Target, arsenate reductase from Salibacter: MDRKTDNMSNSTTKQISLYLDPESNKGKQTLAYAQSEGLNIKAIDFTKTTLTPTQINRVLEGSGYEMRDLIDLSKLSEVKFPLEEASPQDWVKFLKANPCSLRFPIAFKDDKVVIVKTPMHLVDL

Starting binder, a nanobody (VHH): QVQLVESGGGLVQAEGSLRLSCLVSGDTFSYSRVGWYRQAPGKQREFVARIYGNGRIEYADSVRGRFTISKDNSKKTLYLQMGSLQPEDTAVYYCRLSGWGSYWGQGTQVTVSS

The site comprised the target's helical residues Pro53, Ile56, Asn57, Leu60, Glu61, Met67, Pro88, Gln89, Trp91 and Val92, with loop stretches Gly64 to Glu66 and Glu85 to Ser87. Numbering ran sequentially along each chain and followed no antibody scheme. All structures and outcomes here were predicted by computation, and none was tested experimentally. Each step made substitutions in the binder and was compared with the reference, the best design so far, initially the starting nanobody.

Step 1 changed tyrosine 52 to aspartate and glycine 99 to methionine. Predicted engagement of the target waned sharply, and no reliable pose emerged. Tyr52, in CDR2, had rested against the target's Ser63, while Gly99, in CDR3, had hydrogen bonded backbone to backbone with the target's Met67. Aspartate brought negative charge toward an acidic surface, and methionine may have crowded the close backbone approach.

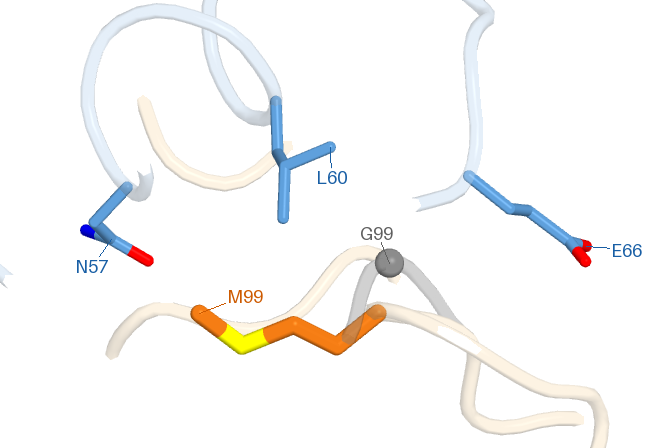
Glycine 99 to methionine, overlaid on the reference pose near target Asn57, Leu60 and Glu66, with the old residue gray, the new one orange and the target's residues blue. Each close-up shows one of several predicted models, with close polar atoms joined by dashes; a bond that most other predictions lack is treated as absent in the text.

Step 2 changed arginine 33 to leucine and glycine 99 to leucine. The pair was predicted to be severely detrimental to binding, leaving no trustworthy pose. Arg33, in CDR1, had hydrogen bonded to the backbone of the target's Ser63 and Tyr65 and lain against its Gly64. A leucine side chain cannot donate such bonds, and the leucine at 99 added bulk where the chains met.

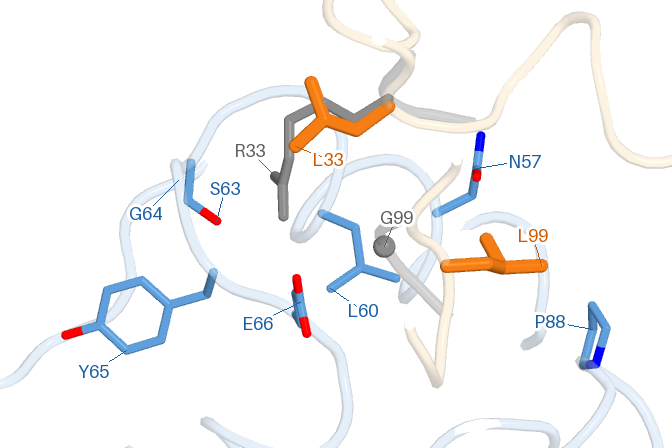
Arginine 33 to leucine and glycine 99 to leucine, overlaid on the reference pose near target Leu60 and Ser63 to Glu66.

Step 3 changed asparagine 54 to arginine and glycine 99 to asparagine. Put simply, the binder was expected to stick far less tightly. Asn54, in CDR2, had leaned on the target's Glu61, a plausible partner for arginine, but the variant could not be placed with confidence. Position 99 may have been as intolerant of a polar side chain as of a greasy one.

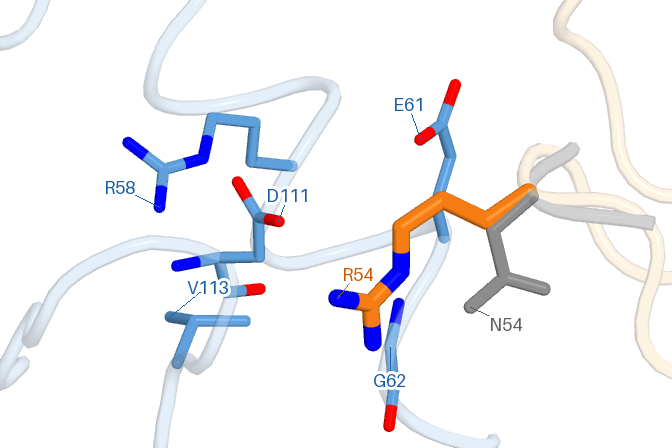
Asparagine 54 to arginine, overlaid on the reference pose near target Arg58, Glu61 and Gly62.

Step 4 changed arginine 33 to lysine and tyrosine 52 to lysine. With these, modelled binding weakened greatly and the pose became uncertain. Lysine kept the charge at 33 but lacked the flat guanidinium group that can bridge several backbone carbonyls. At 52 it removed the ring lying on the target's Ser63. Positive charge alone seemed insufficient, even beside glutamates.

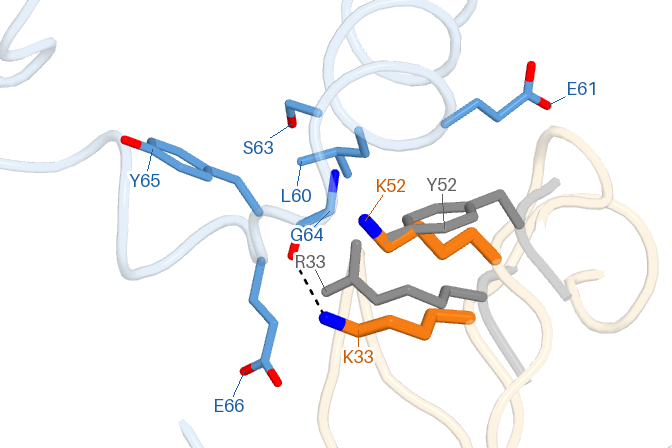
Arginine 33 to lysine and tyrosine 52 to lysine, with target Glu61 and Ser63 to Glu66.

Step 5 changed glycine 53 to leucine and glycine 99 to glutamine. For predicted binding, this was very harmful, and no dependable pose remained. Gly53 had only grazed the target's Glu61, whereas Gly99 had paired with its Met67 backbone. Either glycine might have supplied room or a loop conformation that larger residues could not.

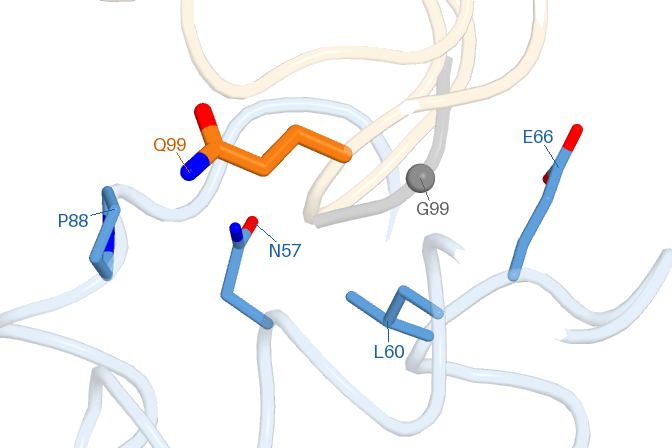
Glycine 99 to glutamine, overlaid on the reference pose near target Asn57, Leu60, Glu66 and Pro88.

Step 6 changed glycine 101 to histidine and serine 102 to tryptophan. Computed engagement fell steeply, with no clear placement on the target. In CDR3, Gly101 had skimmed the target's Leu83, Glu84 and Ala86, and Ser102 had hydrogen bonded to its Glu84 through both backbones. Bulky rings in place of small residues plausibly pushed these loops apart.

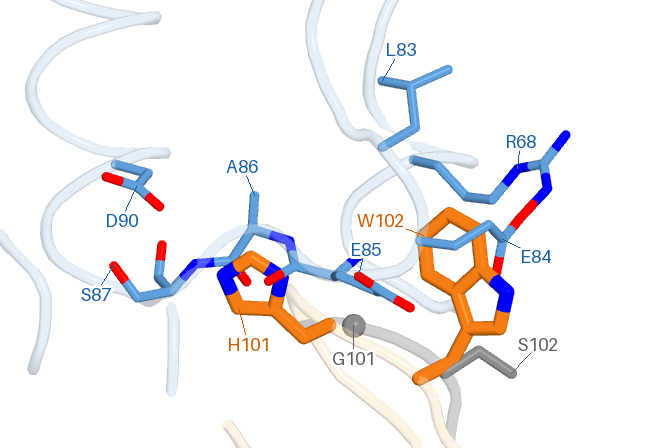
Glycine 101 to histidine and serine 102 to tryptophan, overlaid on the reference pose near target Leu83 to Ser87.

Step 7 changed tyrosine 52 to isoleucine and glycine 101 to proline. These were predicted to be strongly detrimental, and the complex was not reliably modelled. Isoleucine offered no flat face to replace the ring against the target's Ser63. Proline restricted the backbone where glycine had left it free, possibly distorting CDR3.

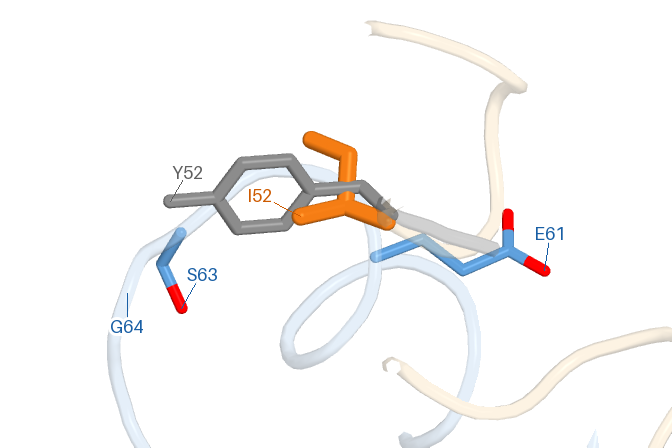
Tyrosine 52 to isoleucine, overlaid on the reference pose near target Glu61, Ser63 and Gly64.

Step 8 changed arginine 96 to phenylalanine and tyrosine 103 to valine. The binder was predicted to hold on much less tightly, without a settled pose. In CDR3, Arg96 had formed a salt bridge with the target's Glu66, and Tyr103 had lain on its Glu85 and hydrogen bonded to that residue's backbone. Phenylalanine could not pair with a carboxylate, and valine probably lacked the ring's reach.

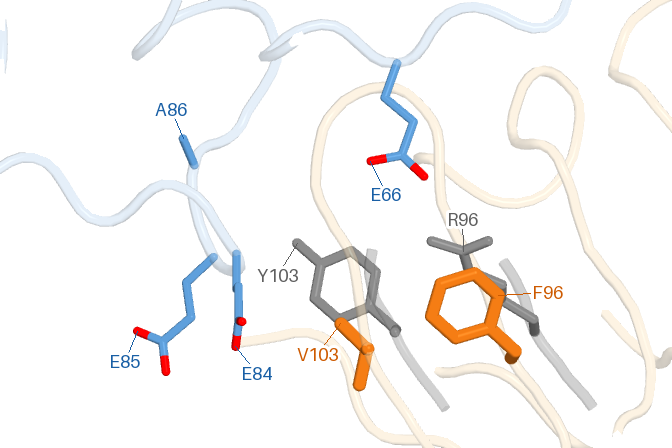
Arginine 96 to phenylalanine and tyrosine 103 to valine, with target Glu66, Glu84, Glu85 and Ala86.

Step 9 changed asparagine 54 to leucine and glycine 101 to threonine. Predicted binding weakened drastically, and no credible pose was found. Leucine set a nonpolar group beside the target's charged Glu61, while threonine added a branched side chain near its Leu83, Glu84 and Ala86. Every replacement of Gly101 so far had accompanied a large loss, suggesting a need for space or flexibility.

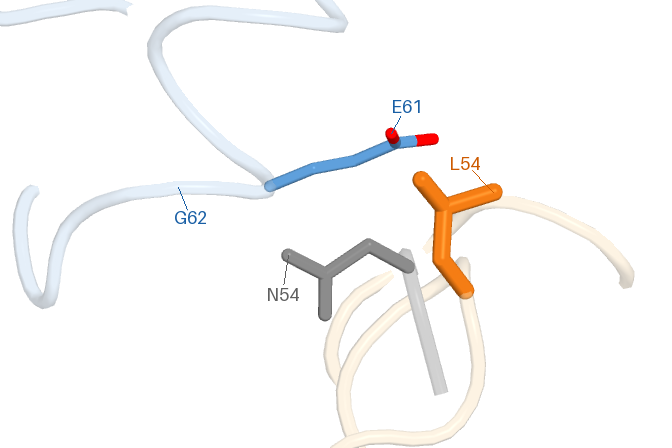
Asparagine 54 to leucine, overlaid on the reference pose near target Glu61 and Gly62.

Step 10 changed arginine 96 to glutamate and tyrosine 103 to asparagine. The computed effect on binding was very harmful, and the pose was unresolved. Reversing the charge at 96 probably turned attraction to the target's Glu66 into repulsion. Asparagine could still hydrogen bond but offered little surface to cover the target's Glu85.

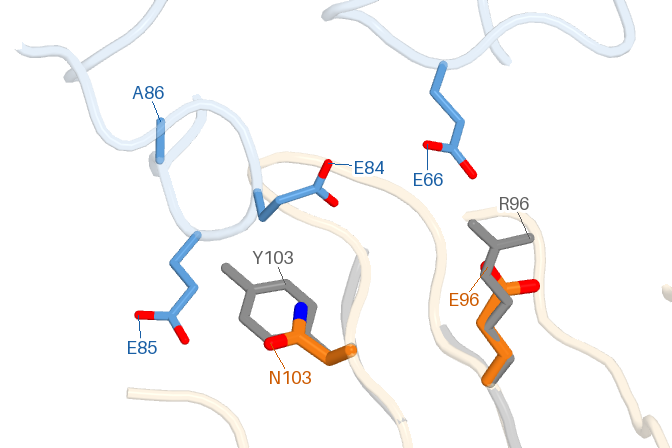
Arginine 96 to glutamate and tyrosine 103 to asparagine, overlaid on the reference pose near target Glu66 and Glu84 to Ala86.

Step 11 changed arginine 33 to glutamine and tryptophan 100 to methionine. Modelled engagement dropped sharply, leaving no convincing pose. Trp100, in CDR3, had nestled among the target's Pro53, Ile56, Asn57, Leu60, Met67, Pro88 and Trp91, hydrogen bonding to Asn57 and, through its backbone, to Trp91. Methionine was likely too slender for this largely hydrophobic pocket, and glutamine lacked the reach and charge of Arg33.

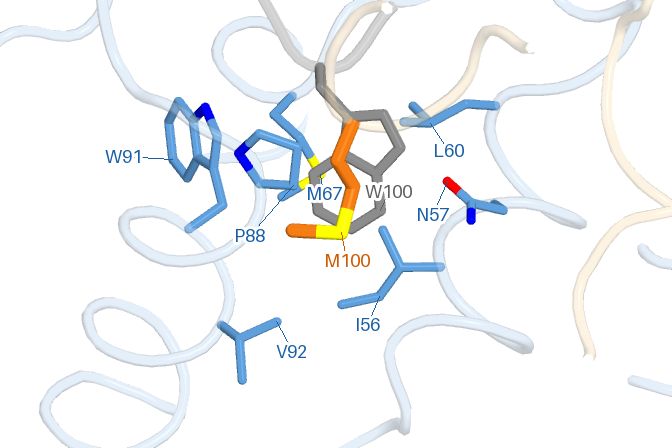
Arginine 33 to glutamine accompanied tryptophan 100 to methionine, of which the latter is shown with target Ile56, Asn57, Leu60, Met67, Pro88 and Trp91.

Step 12 changed threonine 28 to tyrosine and tyrosine 31 to leucine. The pair was predicted to benefit binding, and the variant became the reference. In CDR1, Thr28 had only brushed the target's Pro88, whereas Tyr28 packed against Pro88 and Gln89. Leu31 lightly touched the target's Asn57 and Glu61, giving up the old ring's packing on Asn57.

Elsewhere, the binder's Arg33 exchanged its backbone partner from target Ser63 to Gly64, its Gly53 backbone bonded to target Glu61, and its Ser98 left target Glu66. New packing or a better seating of the loops could have explained the gain.

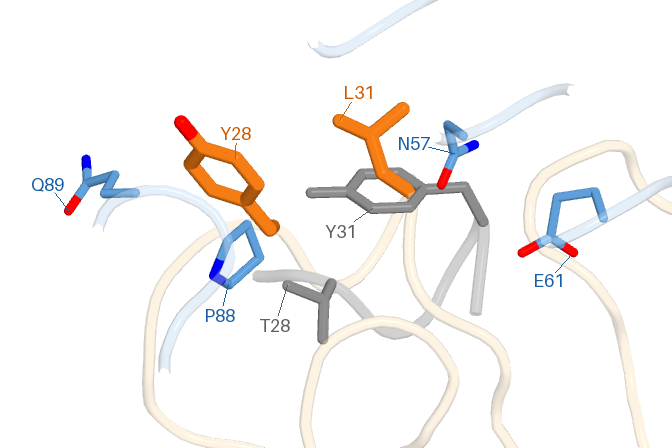
Threonine 28 to tyrosine and tyrosine 31 to leucine, with target Asn57, Glu61, Pro88 and Gln89.

Step 13 changed tyrosine 52 to isoleucine and glycine 99 to glutamine. This binder was expected to stick far less tightly than the new reference and had no reliable pose. Tyr52 had by now been resting on the target's Glu61, and Gly99 had still paired with its Met67. The revised CDR1 evidently could not offset losing the ring and filling the space at 99 together.

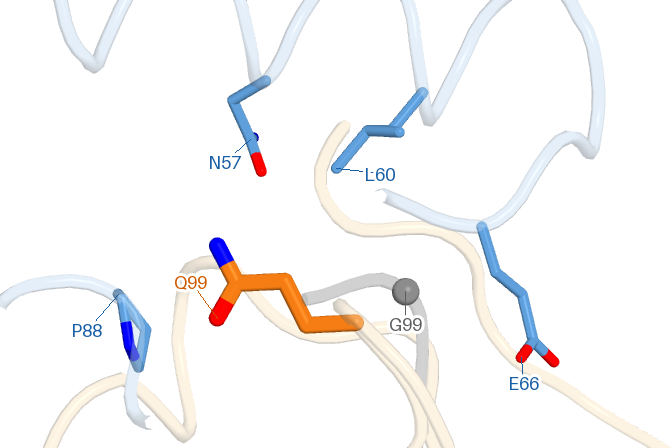
Glycine 99 to glutamine, overlaid on the reference pose near target Asn57, Leu60, Glu66 and Pro88.

Step 14 changed aspartate 27 to leucine and tryptophan 100 to isoleucine. Computed binding weakened greatly, and the binder's placement became doubtful. Asp27, in CDR1, had made no consistent target contact, so suspicion fell mainly on position 100. Isoleucine, like methionine, was hydrophobic but could neither match the indole's breadth nor bond to the target's Asn57 as it had.

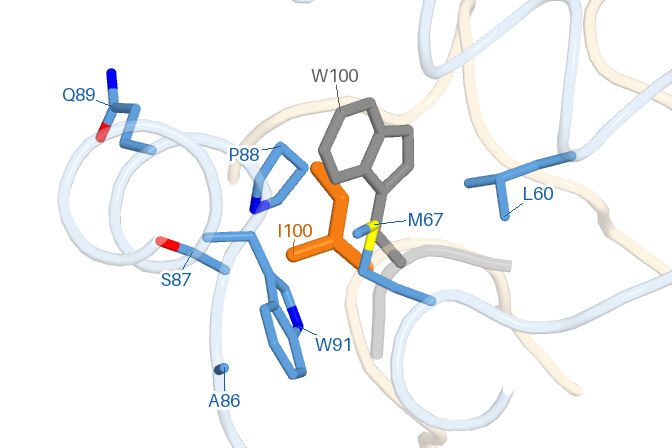
Tryptophan 100 to isoleucine, overlaid on the reference pose near target Leu60, Met67, Pro88 and Trp91.

Step 15 changed tyrosine 28 to glycine and asparagine 54 to histidine. For predicted binding this was beneficial, and both were carried into the next reference. Gly28 kept only a glancing contact with the target's Pro88, so the tyrosine's packing was dispensable here. His54 still packed on the target's Glu61 and added a hydrogen bond to it.

The pose also shifted. The binder's Gln1 and Val2 met the target's Glu85 and Ser87 respectively, and its Asp27 hydrogen bonded to Ser87. The binder's Gly53 lost its bond to target Glu61, and its Tyr103 left target Glu85. The gain may have come from this repositioning as much as from the histidine's bond.

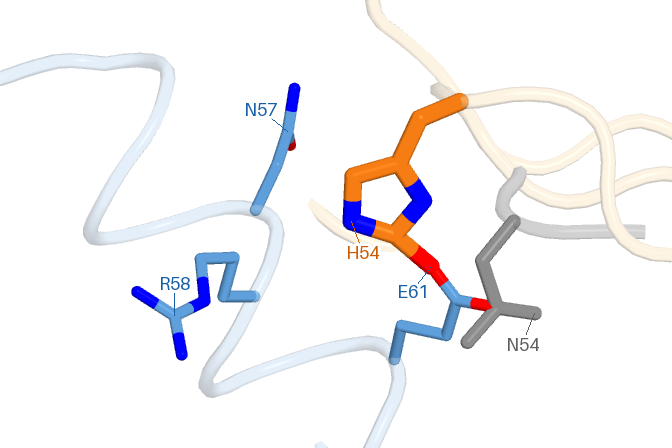
Asparagine 54 to histidine, with target Asn57, Arg58 and Glu61.

Step 16 changed serine 32 to alanine and tyrosine 103 to phenylalanine. Predicted engagement intensified, and this variant became the reference. In CDR1, Ala32 gave up the serine's faint contact with the target's Pro88. Tyr103 had bonded to the target's Ala86 backbone and packed on Ala86 and Pro88, whereas Phe103 lay along its Glu85, Ala86 and Ser87.

The binder's Gln1 left target Glu85, and its Trp100 lost the backbone bond to target Trp91. A better fit of the ring may have outweighed the lost bonds, although the alanine's share was unknown.

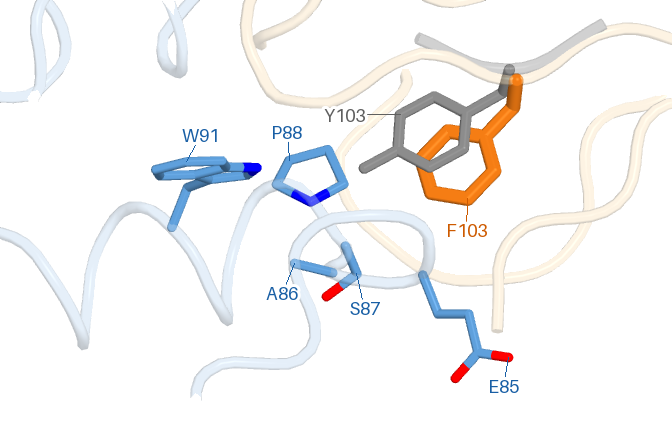
Tyrosine 103 to phenylalanine, with target Glu85 to Pro88 and Trp91.

Step 17 changed leucine 31 to tyrosine and phenylalanine 103 to tyrosine. Restoring these starting residues was predicted to be strongly detrimental. Leu31 had made a backbone hydrogen bond to the target's Asn57, whereas Tyr31 packed on its Pro88. Tyr103 bonded to the backbone of the target's Glu84, Glu85 and Ala86 and packed on both glutamates, and Trp100 regained its bond to target Trp91.

However, the binder's Val2 and Asp27 lost the target's Ser87, and Asp27 also lost its bond to the target's Gln89 backbone. The tyrosines may have displaced this edge of the interface at a cost the new bonds did not repay.

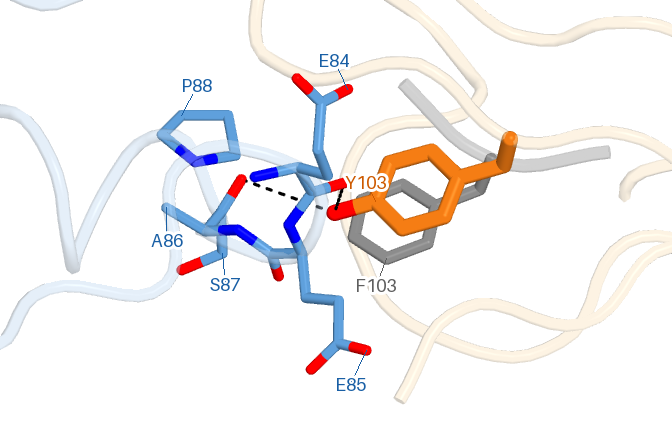
Phenylalanine 103 to tyrosine, with target Glu84 to Pro88.

Step 18 changed arginine 56 to tyrosine and leucine 97 to phenylalanine. The binder was predicted to stick much less tightly, with no dependable pose. Arg56, in CDR2, had packed on the target's Glu61 and formed a salt bridge that tyrosine could not reproduce. Leu97 had scarcely reached the target's Pro88, and a larger ring there might have disturbed CDR3.

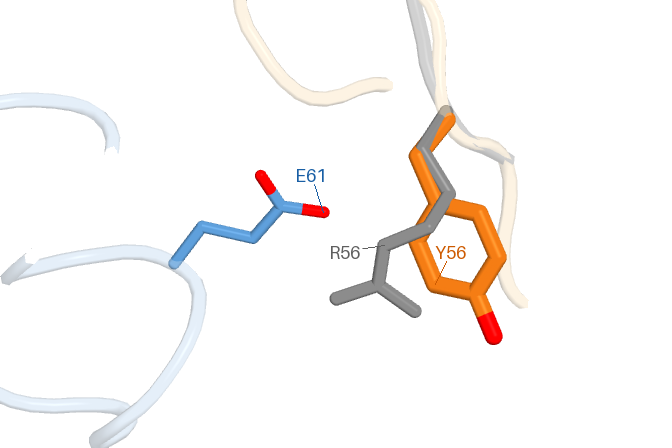
Arginine 56 to tyrosine, overlaid on the reference pose near target Glu61.

The best design overall came from step 16. It carried Gly28, Leu31, Ala32, His54 and Phe103 as its substitutions, had a confidently modelled interface, and was predicted to bind far better than the start.

Its sequence: QVQLVESGGGLVQAEGSLRLSCLVSGDGFSLARVGWYRQAPGKQREFVARIYGHGRIEYADSVRGRFTISKDNSKKTLYLQMGSLQPEDTAVYYCRLSGWGSFWGQGTQVTVSS

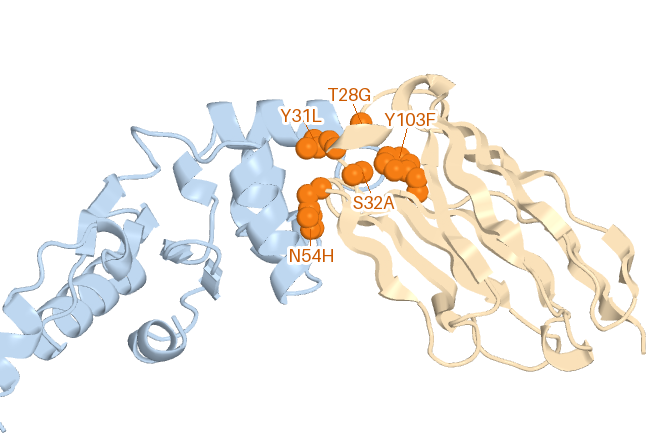
The whole final complex, with the target pale blue, the binder pale orange and side chains differing from the start as orange spheres.

Because substitutions always came in pairs, the preferences at individual positions remained inferences. At the centre, the predictions favored tryptophan at binder position 100, filling the target's pocket of Pro53, Ile56, Leu60, Met67, Pro88, Trp91 and Val92 and hydrogen bonding to its Asn57. They favored glycine on both sides, with Gly99 bringing the backbone against the target's Glu66 and Met67.

On the acidic flank, they favored the binder's Arg33, which in the best design bonded to the target's Leu60 and Tyr65 backbone and paired with its Glu66. The target's Glu61 was served by a ring at 52 and arginine at 56. Histidine at 54 was compatible, though not among the best design's main contacts. On the other flank, they favored Phe103 along the target's Glu85 to Ser87, Val2 against its Ser87, and Asp27 bonded to its Ser87 and Gln89. Leucine suited position 31, where the binder's backbone reached the target's Asn57.

The predictions argued against side chains at 99 or 101, smaller hydrophobic residues at 100, losing the rings at 52 or 103, replacing the arginines at 33, 56 or 96, and returning tyrosine to 31 and 103 together.